Q: A tyrosine on the target's last strand sits among the hydrophobic side chains of that strand and a helix. How does a nanobody engage such a site? The target is a nucleotidyltransferase domain-containing protein from Chloroflexota.

Target sequence: MSAAQKQGVSADTLNKIVEKLVALASPSKIILFGSNARGEATPRSDLDILVIERELTTQHAEALRLGRALRHFMLPIDLVVVSETQFNRYRQVPGTVYYNSQKEGRVLYAQ

Starting nanobody: EVQLVESGGGVVQPGGSLRLSCVASRIILGSYATAWYRQTPGNQRDWLATIIITGLLFYADSVKGRFTVSRDNAKNTVYLQMNSLRPEDTALYYCRDAQHDYWGQGTLVTVSS

Folding the sequences together gives this model.
Amino acid sequence: MSAAQKQGVSADTLNKIVEKLVALASPSKIILFGSNARGEATPRSDLDILVIERELTTQHAEALRLGRALRHFMLPIDLVVVSETQFNRYRQVPGTVYYNSQKEGRVLYAQ
Amino acid sequence: EVQLVESGGGVVQPGGSLRLSCVASRIILGSYATAWYRQTPGNQRDWLATIIITGLLFYADSVKGRFTVSRDNAKNTVYLQMNSLRPEDTALYYCRDAQHDYWGQGTLVTVSS
Repeated sequence: MSAAQKQGVSADTLNKIVEKLVALASPSKIILFGSNARGEATPRSDLDILVIERELTTQHAEALRLGRALRHFMLPIDLVVVSETQFNRYRQVPGTVYYNSQKEGRVLYAQ
Repeated sequence: EVQLVESGGGVVQPGGSLRLSCVASRIILGSYATAWYRQTPGNQRDWLATIIITGLLFYADSVKGRFTVSRDNAKNTVYLQMNSLRPEDTALYYCRDAQHDYWGQGTLVTVSS
């Protein structure tokens, strides 16, 4: 049948990740990007997730907090956490993760 | 061109029910998150509910327990079932595909005796 069905993470696992992120951060958007968004993921691919929060004081600390909460999934999850202001500022700048996630990403959650 | 069409609005008495539909052309709603909003004159649109691509549901506190979202992939349609309607639910209701910055035209719900 189809030899091109590449799924790095089950829908059930992805749901649990999104639920956890929504509970912890109340984000305005969660975007899947990278190889998983392009349908090119392998079992060894990182799960690339951008979390957009309305307000954000310390980007690095928030990424660590959310990343620690997701560790029990035992997956290579790569979180990028940004404010809406920063996302909107750079989403039209080629070469940034913000531009690429806007162009090829899949919005998993929006509020 | 991509279009989102809301329907199912109307006039209903307090305590009544309505089911709204959001039908899209040229995009597949089940491939992206879909959200419902409502707006009264002079105010910003209020978020009500989101269904994500896997079917998981999220609701604003103001409608939790009264409103339910569902999706029929075969019909490329997302529904908003509204129960126990109140006069303050009177608004223009919109659906939005979160991936492709598109708004529907809206459908009017009036709750009055």

A: That tyrosine is target Tyr109, numbering sequentially along each chain rather than by an antibody scheme. The binder's CDR2 lies across it and the helix, CDR3 meets the strand around target Val107, and framework Trp47 rests against target Gln111. All the structures and binding outcomes here are computed predictions, not measurements. Each variant is compared with the parent, meaning the best design up to that point.

Q: Should I expect binder Gln99 to Leu, in CDR3, to leave binding intact or change it?

A: Change it, for the worse, in the prediction. Gln99 hydrogen-bonds to the backbone of target Gly105 and Val107. Leucine's side chain cannot make such bonds, which may be why the variant has no reliable placement on the target. The starting design remains the parent.

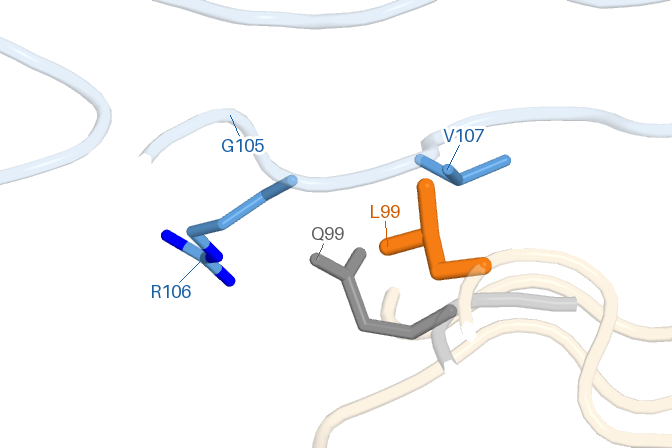
Binder Gln99 (gray) to Leu (orange), with the variant laid onto the parent's pose beside target Gly105, Arg106 and Val107 (blue). Here and below, any dashes link polar atoms that lie close in one sampled model; the text follows the consensus of the predictions, so the two can differ.

Q: Up, down or flat: how does Leu57 to Thr, in CDR2, affect binding?

A: Up, as modelled. Neither residue keeps a steady contact with the target, so the contacts don't explain the gain. A small polar side chain might suit this part of the nanobody's own fold, but that is conjecture. Thr57 is carried forward.

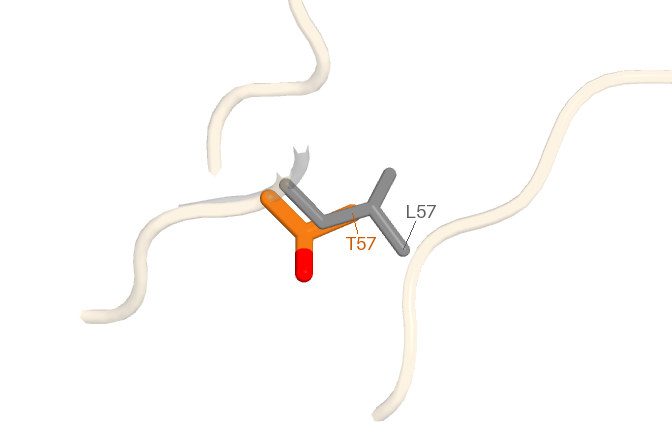
Binder Leu57 to Thr, with no target residue near enough to draw.

Q: Does Ile52 to Gly, also in CDR2, tend to improve or spoil binding?

A: It is predicted to spoil it badly. In the parent, Ile52 leans against target Tyr109. Glycine removes the whole side chain and makes the backbone more flexible, and either effect could explain why no dependable complex emerges.

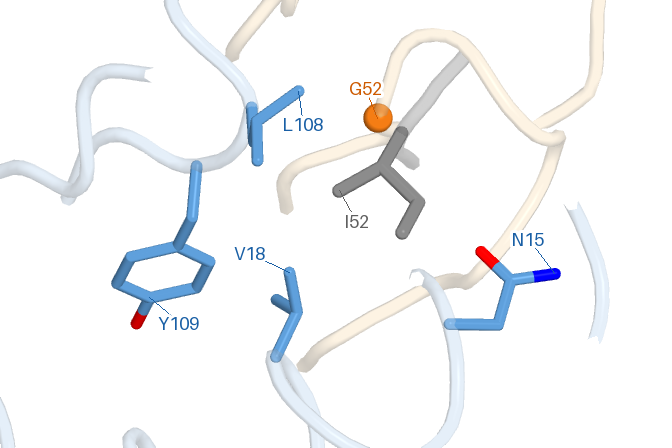
Binder Ile52 to Gly, with target Asn15, Val18, Leu108 and Tyr109.

Q: Is the Ile52 to Thr variant predicted to bind more strongly?

A: No, it appears to bind far more weakly, and its position on the target is uncertain. Threonine branches like isoleucine but is shorter and carries a hydroxyl. Branching alone seems insufficient beside target Tyr109.

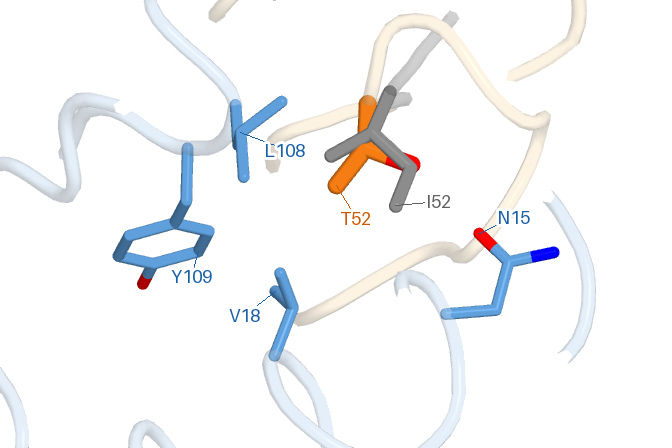
Binder Ile52 to Thr, with target Asn15, Val18, Leu108 and Tyr109.

Q: Can the Gln99 to Tyr variant out-bind the parent?

A: No, its predicted binding falls far short, with no trustworthy bound arrangement. Tyrosine can hydrogen-bond, but its hydroxyl sits beyond a rigid ring, probably poorly placed for the backbone of target Gly105 and Val107.

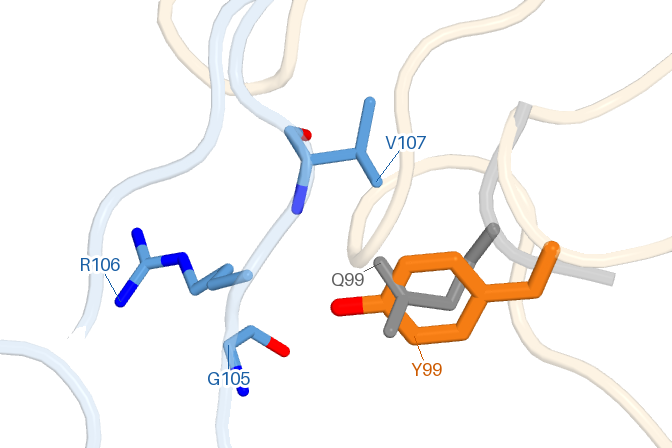
Binder Gln99 to Tyr, laid onto the parent's pose beside target Gly105, Arg106 and Val107.

Q: Would Gln99 to Val leave binding as it is, or change it?

A: The prediction is a large change for the worse. Valine is short and nonpolar, with nothing to replace the amide's hydrogen bonds to the target backbone. The variant cannot be placed with confidence, so any new contacts are unknown.

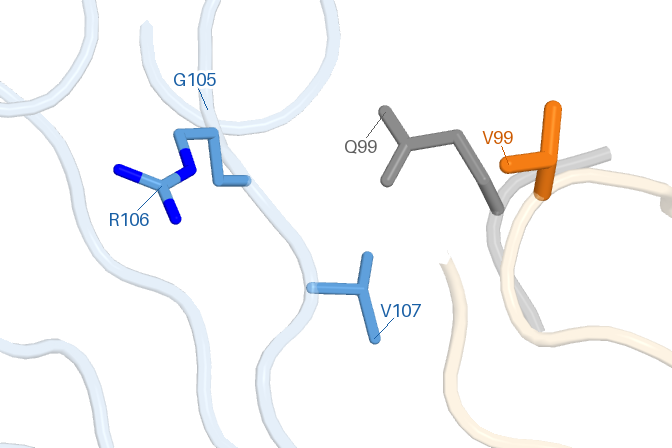
Binder Gln99 to Val, near target Gly105, Arg106 and Val107.

Q: Does Phe58 to Leu, in CDR2, send binding up, down or nowhere?

A: Sharply down, by prediction. The Phe58 ring touches target Val18, Glu19 and Val22 on the helix, as well as Tyr109 on the strand. Leucine yields no convincing complex. It is hydrophobic too, but may lack the breadth to span both elements.

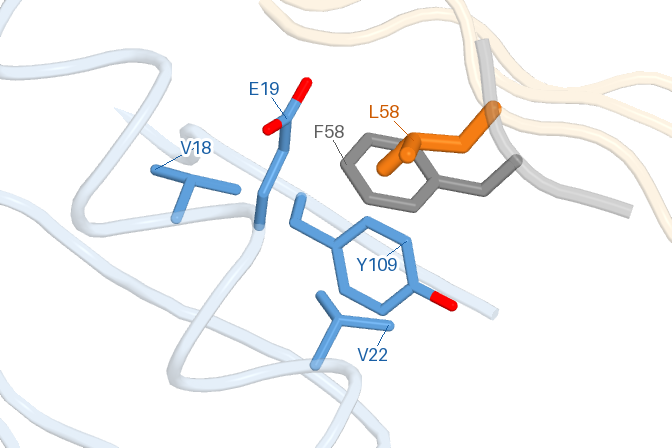
Binder Phe58 to Leu, with target Val18, Glu19, Val22 and Tyr109.

Q: Is Gln99 to Ser likely to improve binding or spoil it?

A: It is expected to spoil it severely, and how the variant would sit is unresolved. Serine is polar, but probably too short to reach the target backbone groups that glutamine bonds to.

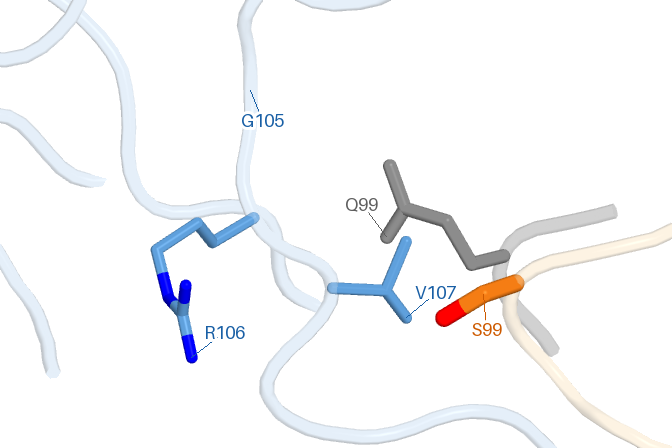
Binder Gln99 to Ser, near target Gly105, Arg106 and Val107.

Q: With Thr57 now in the parent, is Gln99 to Leu predicted to bind more strongly?

A: No, it appears to bind much more weakly than this parent, again without a reliable placement. Whatever binder Thr57 contributes, it doesn't seem to compensate for losing the amide that bonds to target Gly105 and Val107.

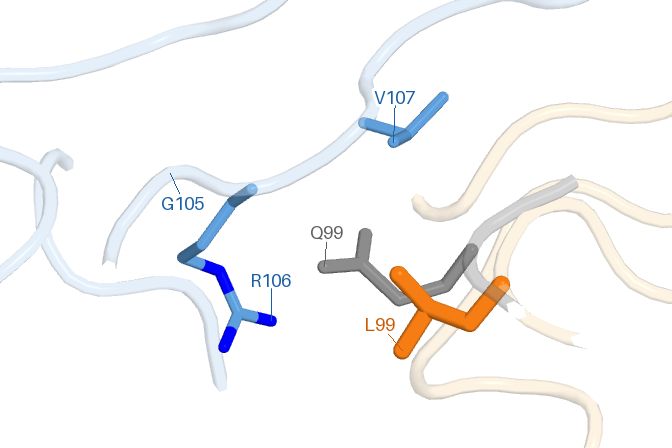
Binder Gln99 to Leu, near target Gly105, Arg106 and Val107.

Q: Can Asp101 to Leu, in CDR3, beat the parent?

A: No, it trails far behind in computed binding. Asp101 forms a salt bridge with target Lys29, whereas the leucine variant finds no well-defined docking. Taking away the lysine's negative partner is a plausible cause.

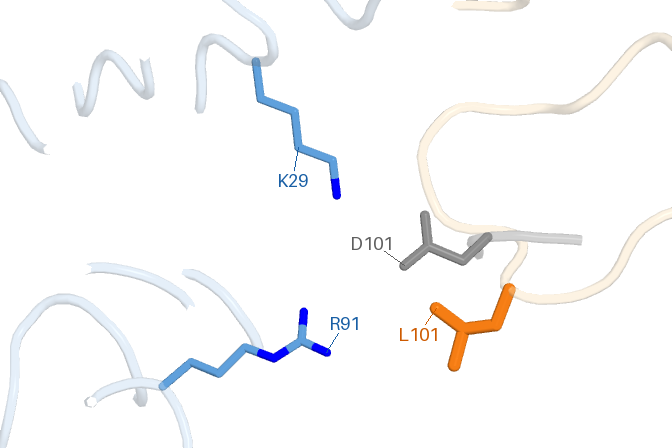
Binder Asp101 to Leu, with target Lys29 and Arg91.

Q: Should I expect Gln99 to Asn to preserve binding or alter it?

A: Alter it, and much for the worse, according to the prediction. Asparagine keeps the amide on a side chain one carbon shorter, yet the bound structure becomes doubtful. This suggests that bonding to the backbone of target Gly105 and Val107 takes glutamine's reach as well as its chemistry.

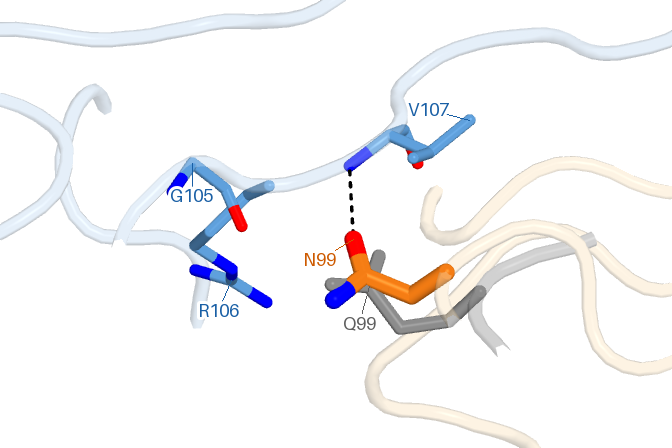
Binder Gln99 to Asn, near target Gly105, Arg106 and Val107.

Q: Up, down or flat for Ala98 to Gly, in CDR3?

A: Far down in predicted binding. Ala98 nestles against target Val107, and with glycine no credible complex appears. Losing the methyl group may both remove that contact and loosen the loop that positions binder Gln99.

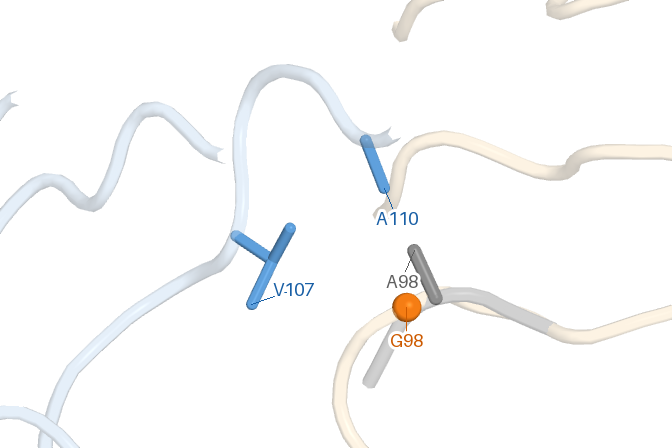
Binder Ala98 to Gly, with target Val107 and Ala110.

Q: Does Asp101 to Glu tend to help or harm binding?

A: It tends to harm it, as modelled, though less than leucine does. Glutamate keeps the charge that pairs with target Lys29, but the placement is too uncertain to show whether a salt bridge survives. Charge may count for something, with aspartate's shorter length fitting better. The parent still differs from the start only by Thr57.

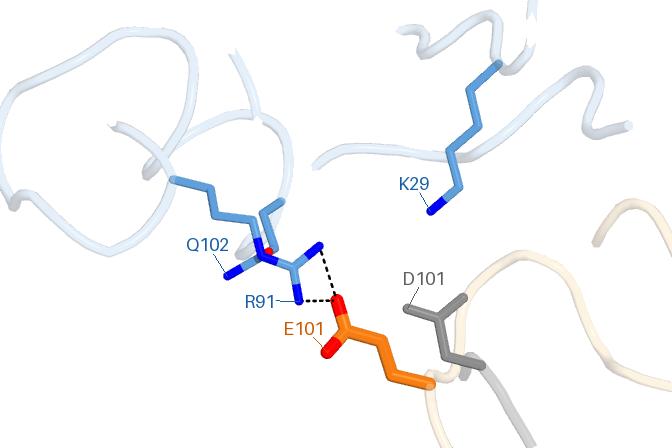
Binder Asp101 to Glu, with target Lys29, Arg91 and Gln102.

Q: Is the Ile53 to Phe variant, in CDR2, predicted to bind more strongly?

A: Yes, it appears to bind far more strongly. Ile53 only grazes target Arg106, whereas phenylalanine settles against target Leu14, Arg106 and Leu108. The ring seems to cover a hydrophobic patch between helix and strand that isoleucine cannot reach. Phe53 joins Thr57 in the parent.

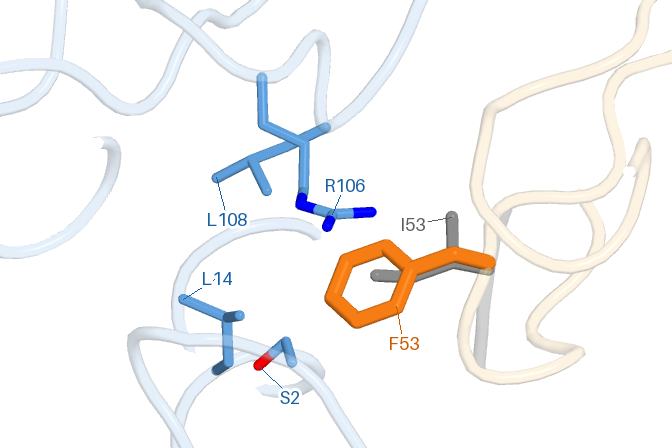
Binder Ile53 to Phe, with target Ser2, Leu14, Arg106 and Leu108.

Q: Can Ile52 to Trp out-bind this parent?

A: No, it is predicted to fall well short. Ile52 here contacts target Leu108 and Tyr109, while tryptophan leaves the binder without a clear position. Its double ring is probably too bulky for the space.

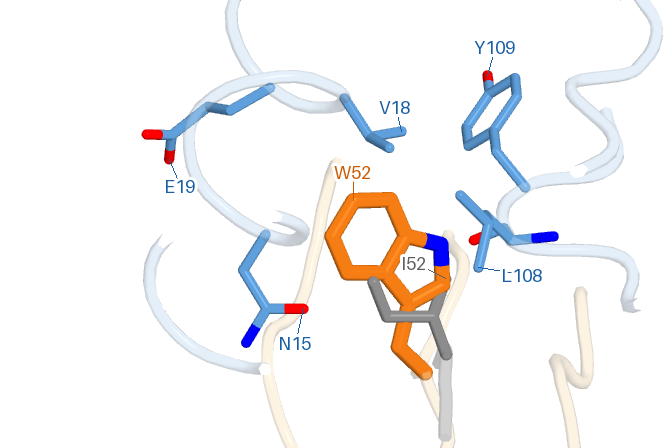
Binder Ile52 to Trp, with target Asn15, Val18, Glu19, Leu108 and Tyr109.

Q: Should Ala33 to Val, in CDR1, leave binding intact or change it?

A: Change it, for the better, in the prediction. Alanine just brushes target Val107, while valine lies along target Val107, Leu108 and Tyr109. Binder Ile52 gives up its contact with target Leu108, but the fuller coverage of the strand apparently outweighs that. Val33 is kept, along with Phe53 and Thr57.

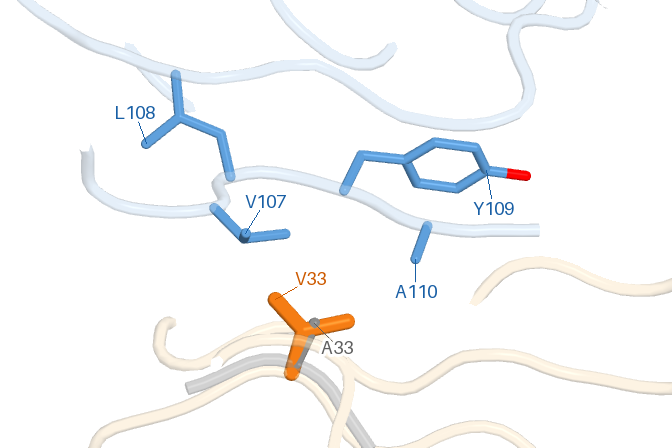
Binder Ala33 to Val, with target Val107, Leu108, Tyr109 and Ala110.

Q: Is binding up, down or flat with Thr54 to Ile, in CDR2?

A: Down, as computed. Thr54 both touches target Asn15 and hydrogen-bonds to it. Isoleucine touches target Ala11 and Asn15 but has no hydroxyl for the bond. Elsewhere, binder Phe58 loses contact with target Val18, and target Lys29 loses its hydrogen bond to the binder's Ala98 backbone and its salt bridge to Asp101. The larger side chain may shift the whole binder, and Thr54 stays.

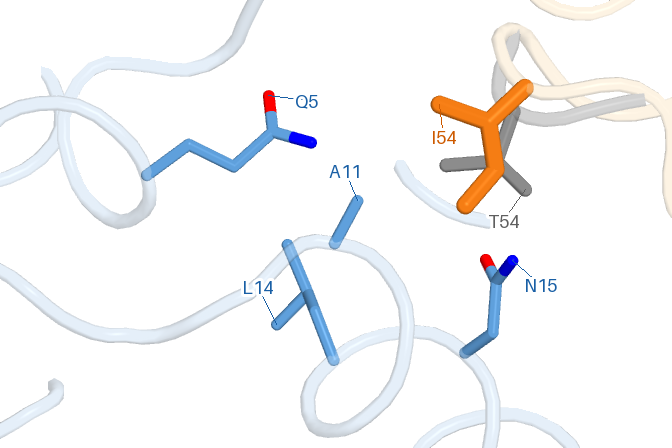
Binder Thr54 to Ile, with target Gln5, Ala11, Leu14 and Asn15.

Q: Would Ile52 to Phe tend to improve or spoil binding?

A: It is predicted to spoil it greatly. Isoleucine rests on target Tyr109, and phenylalanine instead meets target Leu14, Asn15, Val18 and Leu108. Meanwhile the binder's Ala98 backbone hydrogen bond and Asp101 salt bridge to target Lys29 both disappear. Making room for the ring may pull CDR3 out of position, so broader local contact can come with a poorer interface overall.

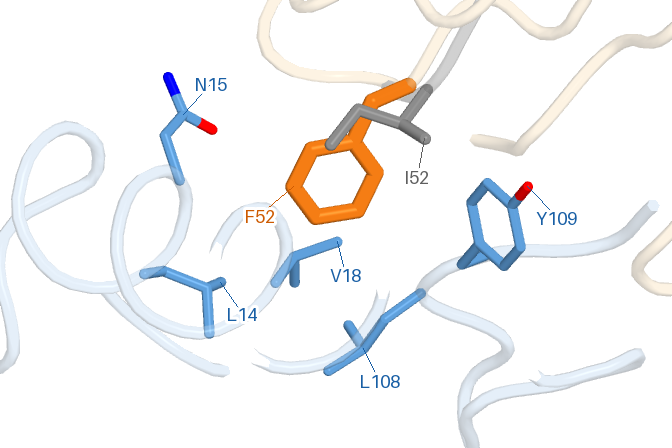
Binder Ile52 to Phe, with target Leu14, Asn15, Val18, Leu108 and Tyr109.

Q: Which design comes out best overall?

A: The one combining Ala33 to Val, Ile53 to Phe and Leu57 to Thr. Its predicted binding is far better than the starting design's, and its interface is modelled with confidence.

Final nanobody: EVQLVESGGGVVQPGGSLRLSCVASRIILGSYVTAWYRQTPGNQRDWLATIIFTGLTFYADSVKGRFTVSRDNAKNTVYLQMNSLRPEDTALYYCRDAQHDYWGQGTLVTVSS

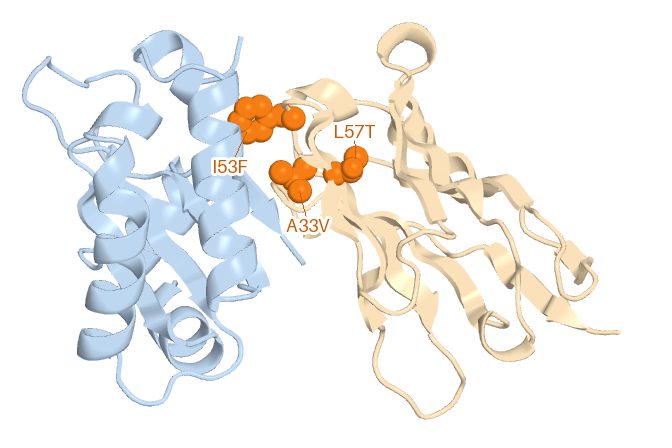
The whole final complex, with the target pale blue, the binder pale orange and the side chains that differ from the start as orange spheres.

Q: What does this target want from a binder?

A: The predictions favor closely fitted hydrophobic side chains over the helix and strand. That means an aromatic ring at binder position 53, which in the final design meets target Ser2, Leu14 and Leu108, and another at 58, spanning the helix and target Tyr109. Valine at 33 covers the strand, and isoleucine at 52 does better than every smaller or larger residue tried.

They also favor polar side chains of particular lengths: binder Gln99 for the backbone of target Gly105 and Val107, Asp101 for target Lys29, and Thr54 for target Asn15. Binder Thr57 is preferred to leucine, for reasons the contacts don't reveal. Binder Tyr37, Trp47, Thr50 and Leu56 also touch the target, and Arg96 sits near the like charge of target Lys29, but no variant tests these positions.

The substitutions to avoid, on these predictions, are glycine at binder position 52 or 98, threonine or a bulky ring at 52, leucine at 58, and any trade of those polar contacts for hydrophobic bulk. At 99 and 101, even a one-carbon change in length is predicted to weaken binding.